# Editing a nanobody against a Novosphingobium DUF4286 family protein

The target was a DUF4286 family protein from an unclassified Novosphingobium.

Target sequence: MGKFLMVVTSSAREGRDADFNAWYDGTHLNEICALPGVTAGRRFDAIPVTPHPQPAPYLAIYEIEAEDPASVLAEMMRRSEAGEMSMSDAVDAENAKIWMYRQH

Starting nanobody, numbered sequentially along the chain: EVQLVESGGRLVRTGGSLRLSCAASGRTSGIVEMGWFRQAPGKEREVVAAISWSSGSTWHADFVKGRFTISRDNAKNTVYLQMNSLKPEDTAVYYCAALVRLSKTEIKKYWGQGTQVTVSS

In silico complex, binder last:
């Protein structure tokens, strides 16, 4: 068992932030945290306090305890493809990014 | 913080039945879902069943459908797993888990210590 962070940056389609956040807060966060191996999830907003631009306005950080963190991503994709996770048309899917980091 | 205490695990014969209980205490007002996982020796932990705390909607893994039933008692903050037609393959440590909303934008999963279920031939 190792400890990891899954780091997700995302944006809403133009004019859709309220719908995006309602879906994320009300449904999506629960569904990601229900994945085997995910032990916490927390959302953050970008703030312009450094000279480096953030890739997107919204950040979610998920704590993971797993043998192989790729298995968590695979299960997420399987549930999504099987229709077992809610989807929102407010998401700008082309701008969503996911990174995985291991605890040093 | 939430504490989860499982009980009810024991030795039973193939074909027998067993009921597991898990009581939640502490900051339980934020519970959104509770469930059962199991881990057999040498295997990864796998989800067995889950129940939504608000709606009562349930989900069961295919390998237990028709044999296991998850249920809840919201007043006692307790979830149950009724296990029927037990097989040696069901031998595992069974863990209770709770998804707890800590704020509008934060959810955390809490785990119990586990209860051993052993199914003999």
């Amino acid at each position: 068992m190792g400890k990891f962070l899954m780091v997700v940056t995302s944006s809403a389609r133009e004019g859709r932030d309220a719908d995006f956040n309602a879906w994320y807060d009300g449904t999506h966060l629960n569904e990601i945290c229900a994945l085997p191996g995910v032990t916490a999830g927390r959302r953050f907003d970008a703030i312009p306090v450094t000279p480096h631009p953030q890739p997107a306005p919204y950040l979610a950080i998920y704590e993971i305890e797993a043998e192989d963190p790729a298995s968590v991503l695979a299960e997420m994709m399987r549930r999504s493809e099987a229709g077992e996770m809610s989807m929102s048309d407010a998401v700008d899917a082309e701008n969503a990014k996911i990174w995985m980091y291991r605890q040093h | 913080e939430v504490q989860l205490v499982e009980s009810g695990g024991r030795l039973v014969r193939t074909g027998g039945s067993l009921r597991l209980s898990c009581a939640a205490s502490g900051r339980t007002s934020g519970i959104v879902e509770m469930g059962w996982f199991r881990q057999a020796p040498g295997k990864e932990r796998e989800v067995v069943a889950a129940i939504s705390w608000s709606s009562g909607s349930t989900w069961h893994a295919d390998f237990v459908k028709g044999r296991f039933t998850i249920s809840r008692d919201n007043a006692k903050n307790t979830v149950y797993l009724q296990m029927n037609s037990l097989k040696p393959e069901d031998t595992a440590v069974y863990y209770c888990a709770a998804l707890v909303r800590l704020s509008k934008t934060e959810i955390k999963k809490y785990w119990g210590q586990g209860t051993q279920v052993t199914v003999s031939s």

Every structure and effect reported here came from computational prediction rather than measurement.

## 1. Val32 to Ile and Ser52 to Lys

In the starting binder, the first baseline, Val32 in CDR1 grazed target Asn30, while Ser52 in CDR2 had no consistent contact. With Val32 changed to Ile and Ser52 to Lys, predicted binding surpassed that of the baseline, and both edits were kept. Ile32 rested against Asn30, whereas Lys52 found no steady partner. The extra carbon of isoleucine may have improved packing, although neither edit was tested alone.

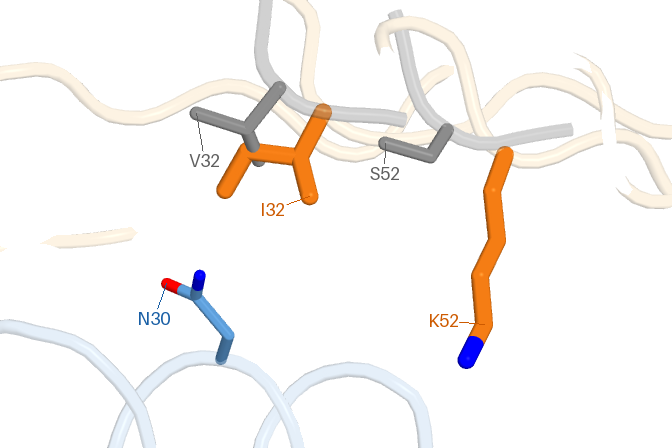
Val32 to Ile and Ser52 to Lys with target Asn30, showing old side chains in gray, new ones in orange and the target in blue. Only one of the repeated predictions is pictured each time, with dashes for its possible hydrogen bonds; some don't hold up in repeat predictions, and the text doesn't count them.

## 2. Glu106 to Gln

Glu106 in CDR3 lay against target Arg42 and formed a salt bridge with it. Changing it to Gln seemed not to matter for predicted binding, so Glu106 stayed. Glutamine kept the packing and hydrogen-bonded to Arg42, suggesting that a neutral polar group of similar reach could replace the charge.

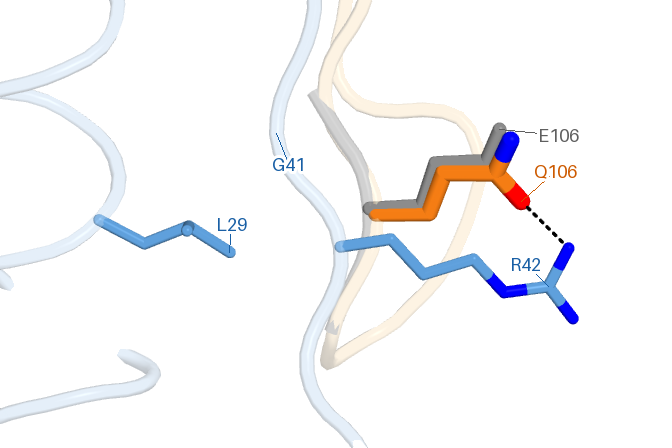
Glu106 to Gln with target Leu29, Gly41 and Arg42.

## 3. Ile107 to Pro and Lys108 to Ser

Ile107 in CDR3 touched Leu29, Asn30 and Cys33 on a target helix and made a backbone hydrogen bond with Gly41 in a target strand. Neighboring Lys108 rested on target Ala40. Carrying Pro107 and Ser108, the binder was predicted to bind far worse than the baseline, which was retained. No reliable pose emerged. Proline lacks an amide hydrogen and may have disrupted the backbone pairing, but Ser108 could also have contributed.

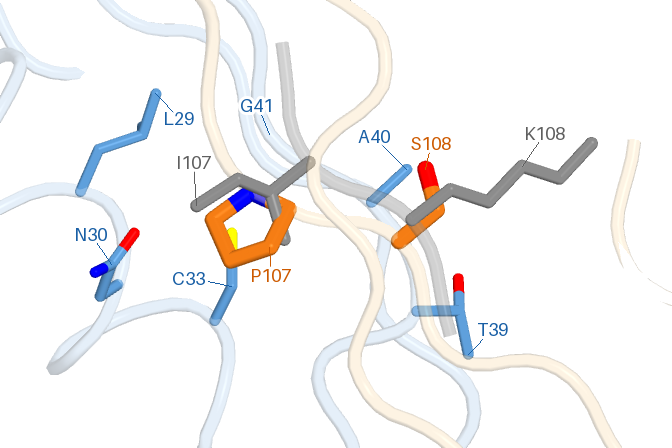
Ile107 to Pro and Lys108 to Ser, overlaid on the baseline pose, with target Leu29, Cys33, Ala40 and Gly41.

## 4. Ile107 to Tyr and Lys109 to Asn

The helix-facing Ile107 became Tyr, and Lys109 in CDR3 became Asn. Lys109 had hydrogen-bonded to the backbone of target Leu35 and Val38, and had both packed and paired its backbone with Thr39. This binder was a much weaker predicted hit than the baseline and was dropped. It could not be placed with confidence, leaving the role of each edit unclear.

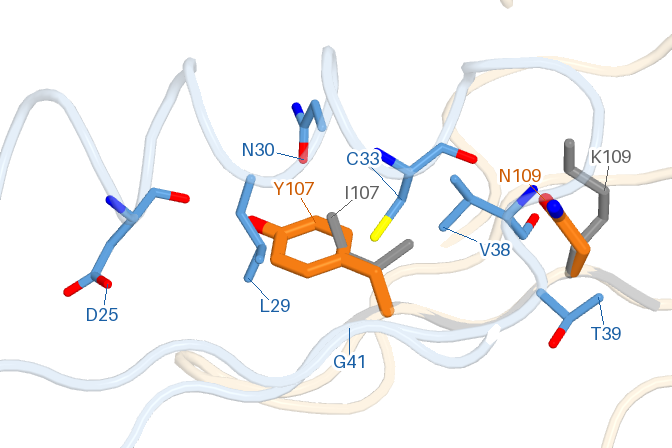
Ile107 to Tyr and Lys109 to Asn, overlaid on the baseline pose, with target Leu29, Cys33, Val38 and Thr39.

## 5. Glu33 to Arg and Ile107 to Tyr

Ile107 again became Tyr, while Glu33 in CDR1, which had no stable target contact, became Arg. The prediction indicated a stronger interface, and both edits entered the baseline.

Arg33 packed against target Ala34. Tyr107 preserved the contacts of isoleucine and added a hydrogen bond to the target Asp25 backbone, although binder Arg101 lost its bonds to Asp25 and Asn30. Tyrosine can cover a helix surface with its ring while bonding through its hydroxyl, but either edit could explain the gain. Its acceptance here pointed to Asn109 as the likelier problem in trial 4.

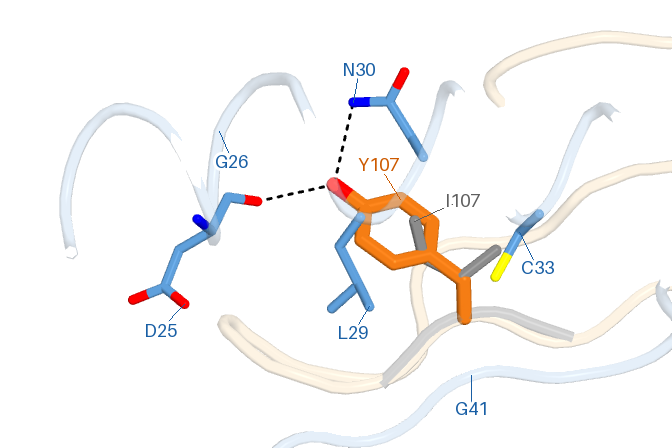
Ile107 to Tyr with target Asp25, Leu29, Asn30, Cys33 and Gly41.

## 6. Tyr107 to Leu and Lys108 to Thr

Tyr107 bridged the target's helix and strand, and Lys108 touched target Ala40. Replacing them with Leu and Thr seemed to hurt predicted binding severely, and neither edit was kept. The pose was uncertain. Leucine could not supply the hydroxyl of tyrosine, but its effect was inseparable from that of Thr108.

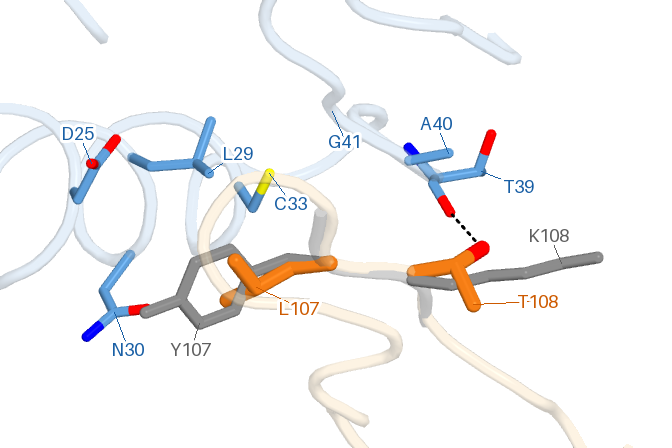
Tyr107 to Leu and Lys108 to Thr with target Asp25, Leu29, Cys33 and Ala40.

## 7. Lys108 to Thr

Only Lys108, over target Ala40, was changed to Thr. Predicted binding trailed far behind that of the baseline, so lysine remained. Thr108 still touched Ala40 and gained a hydrogen bond to the target Thr39 backbone, but binder Lys109 lost its bond to Val38 and its packing on Thr39. A side chain branched near the backbone may have disturbed its neighbor. This edit alone could account for the loss in trial 6.

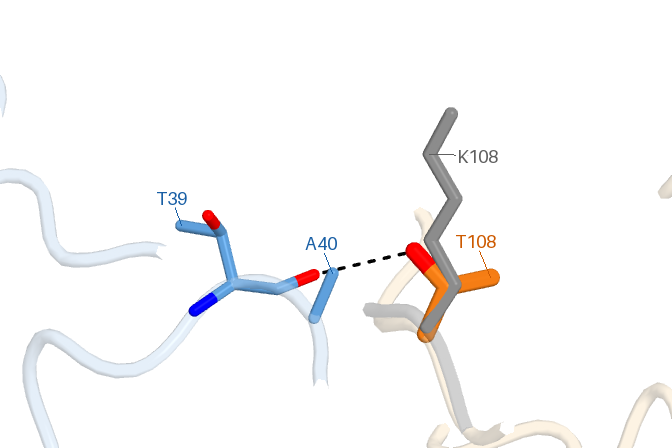
Lys108 to Thr with target Thr39 and Ala40.

## 8. Lys108 to Ile and Lys109 to Pro

Lys108 covered target Ala40, while Lys109 bonded to the target backbone at Cys33, Leu35, Val38 and Thr39. Carrying Ile108 and Pro109, the binder was expected to bind much worse than the baseline and was set aside. Its position was unresolved. Proline probably could not reproduce those hydrogen bonds, and isoleucine shares the branching of threonine.

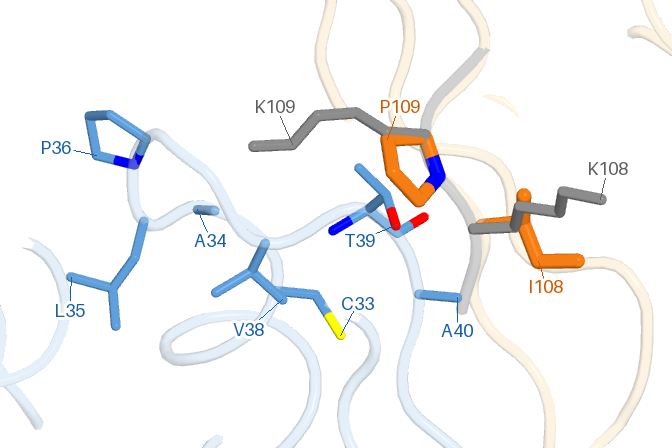
Lys108 to Ile and Lys109 to Pro, overlaid on the baseline pose, with target Cys33, Leu35, Val38, Thr39 and Ala40.

## 9. Glu106 to Leu and Lys109 to Leu

Leucine replaced both Glu106, the partner of target Arg42, and Lys109, which reached the target's helix end and adjoining loop. The result was a far weaker predicted hit than the baseline and was not kept.

Leu106 touched Arg42 without a salt bridge. Leu109 retained the Thr39 contacts but lost the bonds to target Cys33, Leu35 and Val38. The binder shifted, bringing its Glu44 onto target Met1 and its Val47 and Trp59 onto Pro36, while its Leu99, Tyr107 and Lys108 lost contacts. Since the charge at 106 had seemed dispensable, removal of side-chain hydrogen bonding was a plausible cause.

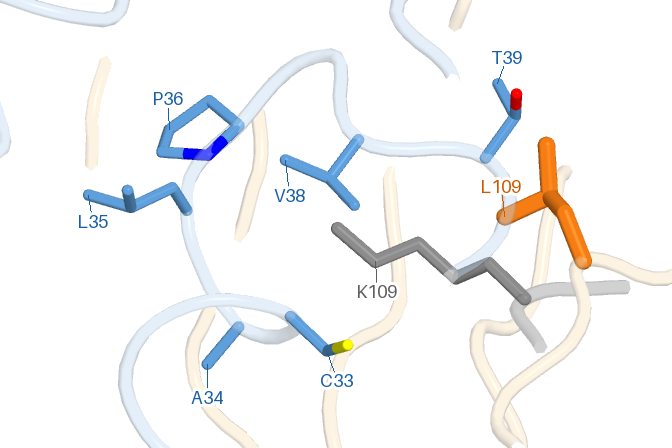
Lys109 to Leu with target Cys33, Leu35, Val38 and Thr39.

## 10. Arg33 to Tyr and Lys104 to Arg

Arg33, against target Ala34, became Tyr, and Lys104 in CDR3, against target Asp25, became Arg. The modelled interface weakened greatly, and the baseline stood. No dependable pose was available to explain the loss or assign it to either edit.

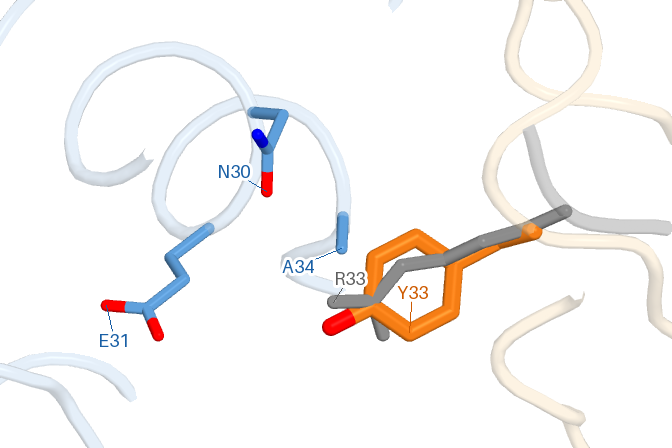
Arg33 to Tyr with target Asn30, Glu31 and Ala34.

## 11. Leu99 to Met and Lys109 to Phe

Leu99 in CDR3 sat against target Cys33 and Ala34, and Lys109 bonded to the nearby target backbone. Changing them to Met and Phe appeared to harm predicted binding badly, and both edits were discarded. The binder had no convincing placement. Phenylalanine lacks the amino group of lysine, a likely liability here, though Met99 could not be cleared.

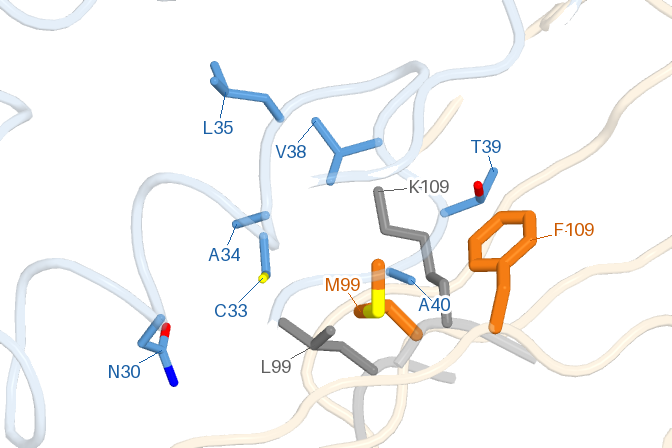
Leu99 to Met and Lys109 to Phe with target Cys33, Ala34, Leu35 and Val38.

## 12. Lys104 to His and Lys109 to Tyr

Lys104, against target Asp25, became His, and Lys109, at the target loop, became Tyr. Computed binding fell far short of that of the baseline, so both lysines stayed. Contacts could not be reliably assigned. The rings may have been poor substitutes for flexible, positive side chains near an aspartate and backbone carbonyls.

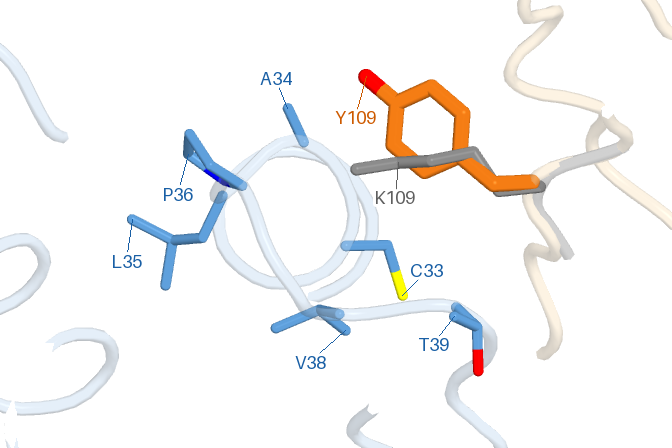
Lys109 to Tyr, overlaid on the baseline pose, with target Cys33, Leu35, Val38 and Thr39.

## 13. Thr105 to Glu

Thr105 in CDR3 lay against target Arg43, their backbones hydrogen-bonded. Carrying Glu105, the binder was predicted to bind far worse than the baseline, and the edit was dropped. The Arg43 contacts survived, and binder Arg33 gained a hydrogen bond to target Asn30. However, the new carboxylate sat near target Asp25, making charge repulsion the likely cause.

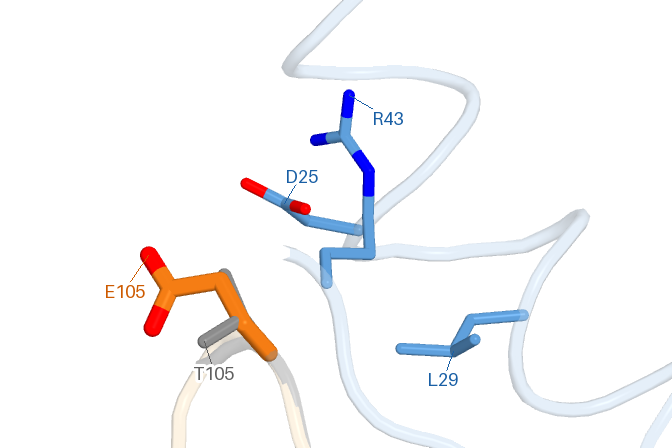
Thr105 to Glu with target Asp25, Leu29 and Arg43.

## 14. Ile32 to Tyr and Lys104 to Asn

Ile32 and Lys104 touched target Asn30 and Asp25, respectively. With Tyr32 and Asn104, the binder was a much weaker predicted hit than the baseline and was not retained. Tyr32 added a hydrogen bond to Asn30, but Asn104 only brushed target Asp25 and Leu29, and binder Tyr107 lost its bond to Asp25. Losing a long, positive side chain beside the aspartate may have mattered, as may the added bulk at 32.

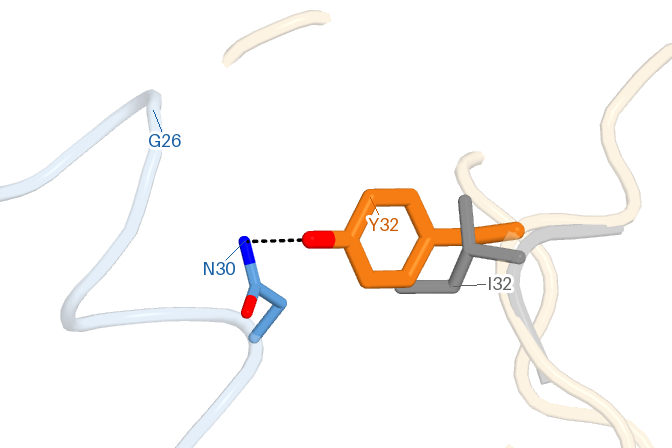
Ile32 to Tyr with target Gly26 and Asn30.

## 15. Glu106 to Asp and Tyr107 to Trp

Glu106, paired with target Arg42, became Asp, and Tyr107, on the target helix, became Trp. The prediction indicated a greatly weakened interface, leaving the baseline unchanged. With no trustworthy pose, the shorter reach of aspartate and the bulk of tryptophan remained only possible explanations.

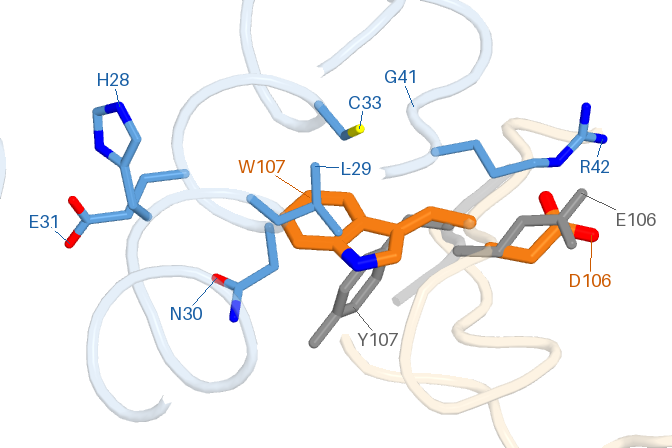
Glu106 to Asp and Tyr107 to Trp, overlaid on the baseline pose, with target Leu29, Asn30, Cys33 and Arg42.

## 16. Thr105 to Ser

Thr105, alongside target Arg43, became Ser. This edit seemed to help predicted binding and was kept. Ser105 made the same contacts, so these did not explain the gain. Binder Arg101, however, regained its hydrogen bond to the target Asp25 backbone, perhaps because removing a methyl group let CDR3 settle differently.

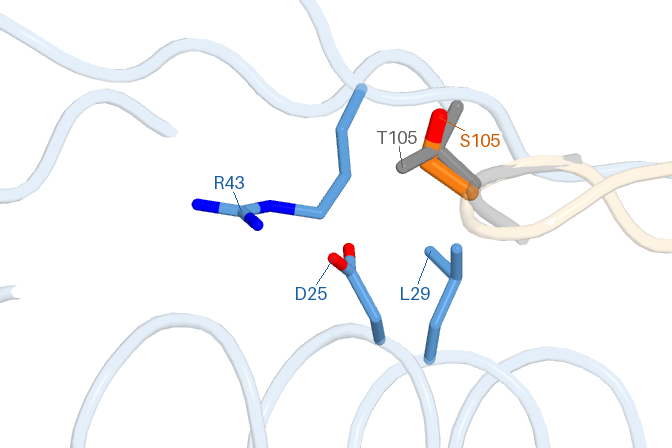
Thr105 to Ser with target Asp25, Leu29 and Arg43.

## Final design and target preferences

The best design came from trial 16 and carried Val32 to Ile, Glu33 to Arg, Ser52 to Lys, Thr105 to Ser and Ile107 to Tyr. Its predicted binding far exceeded that of the start, with moderate confidence in the interface.

Final sequence: EVQLVESGGRLVRTGGSLRLSCAASGRTSGIIRMGWFRQAPGKEREVVAAIKWSSGSTWHADFVKGRFTISRDNAKNTVYLQMNSLKPEDTAVYYCAALVRLSKSEYKKYWGQGTQVTVSS

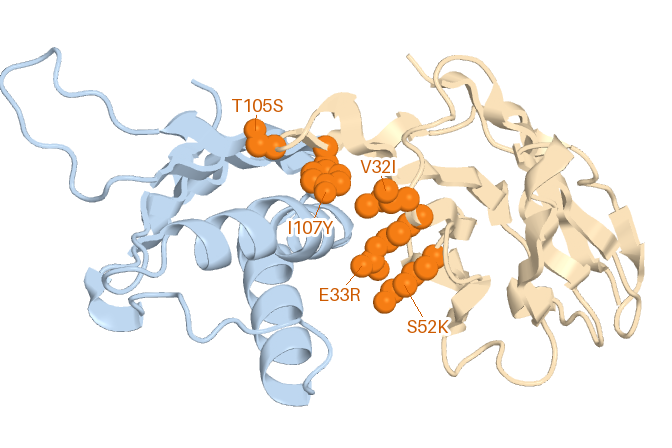
The final complex, with the target in pale blue, the binder in pale orange and changed side chains as orange spheres.

The predictions favored a CDR3 running along a target strand, with binder positions 105, 107 and 109 backbone-paired to Arg43, Gly41 and Thr39. They preferred small, neutral Ser at 105, Glu or Gln at 106 facing target Arg42, Tyr at 107 against the helix, and Lys at 108 and 109, the latter bonding to the target's loop backbone. Binder Ile32, Arg33, Leu99, Arg101 and Lys104 completed the coverage of the helix.

The predictions most clearly disfavored Glu105, with its negative charge near target Asp25, and Thr108. Every variant replacing Lys104 or Lys109 also fared much worse, as did those with Pro, Leu or Trp at 107, although each carried a second edit.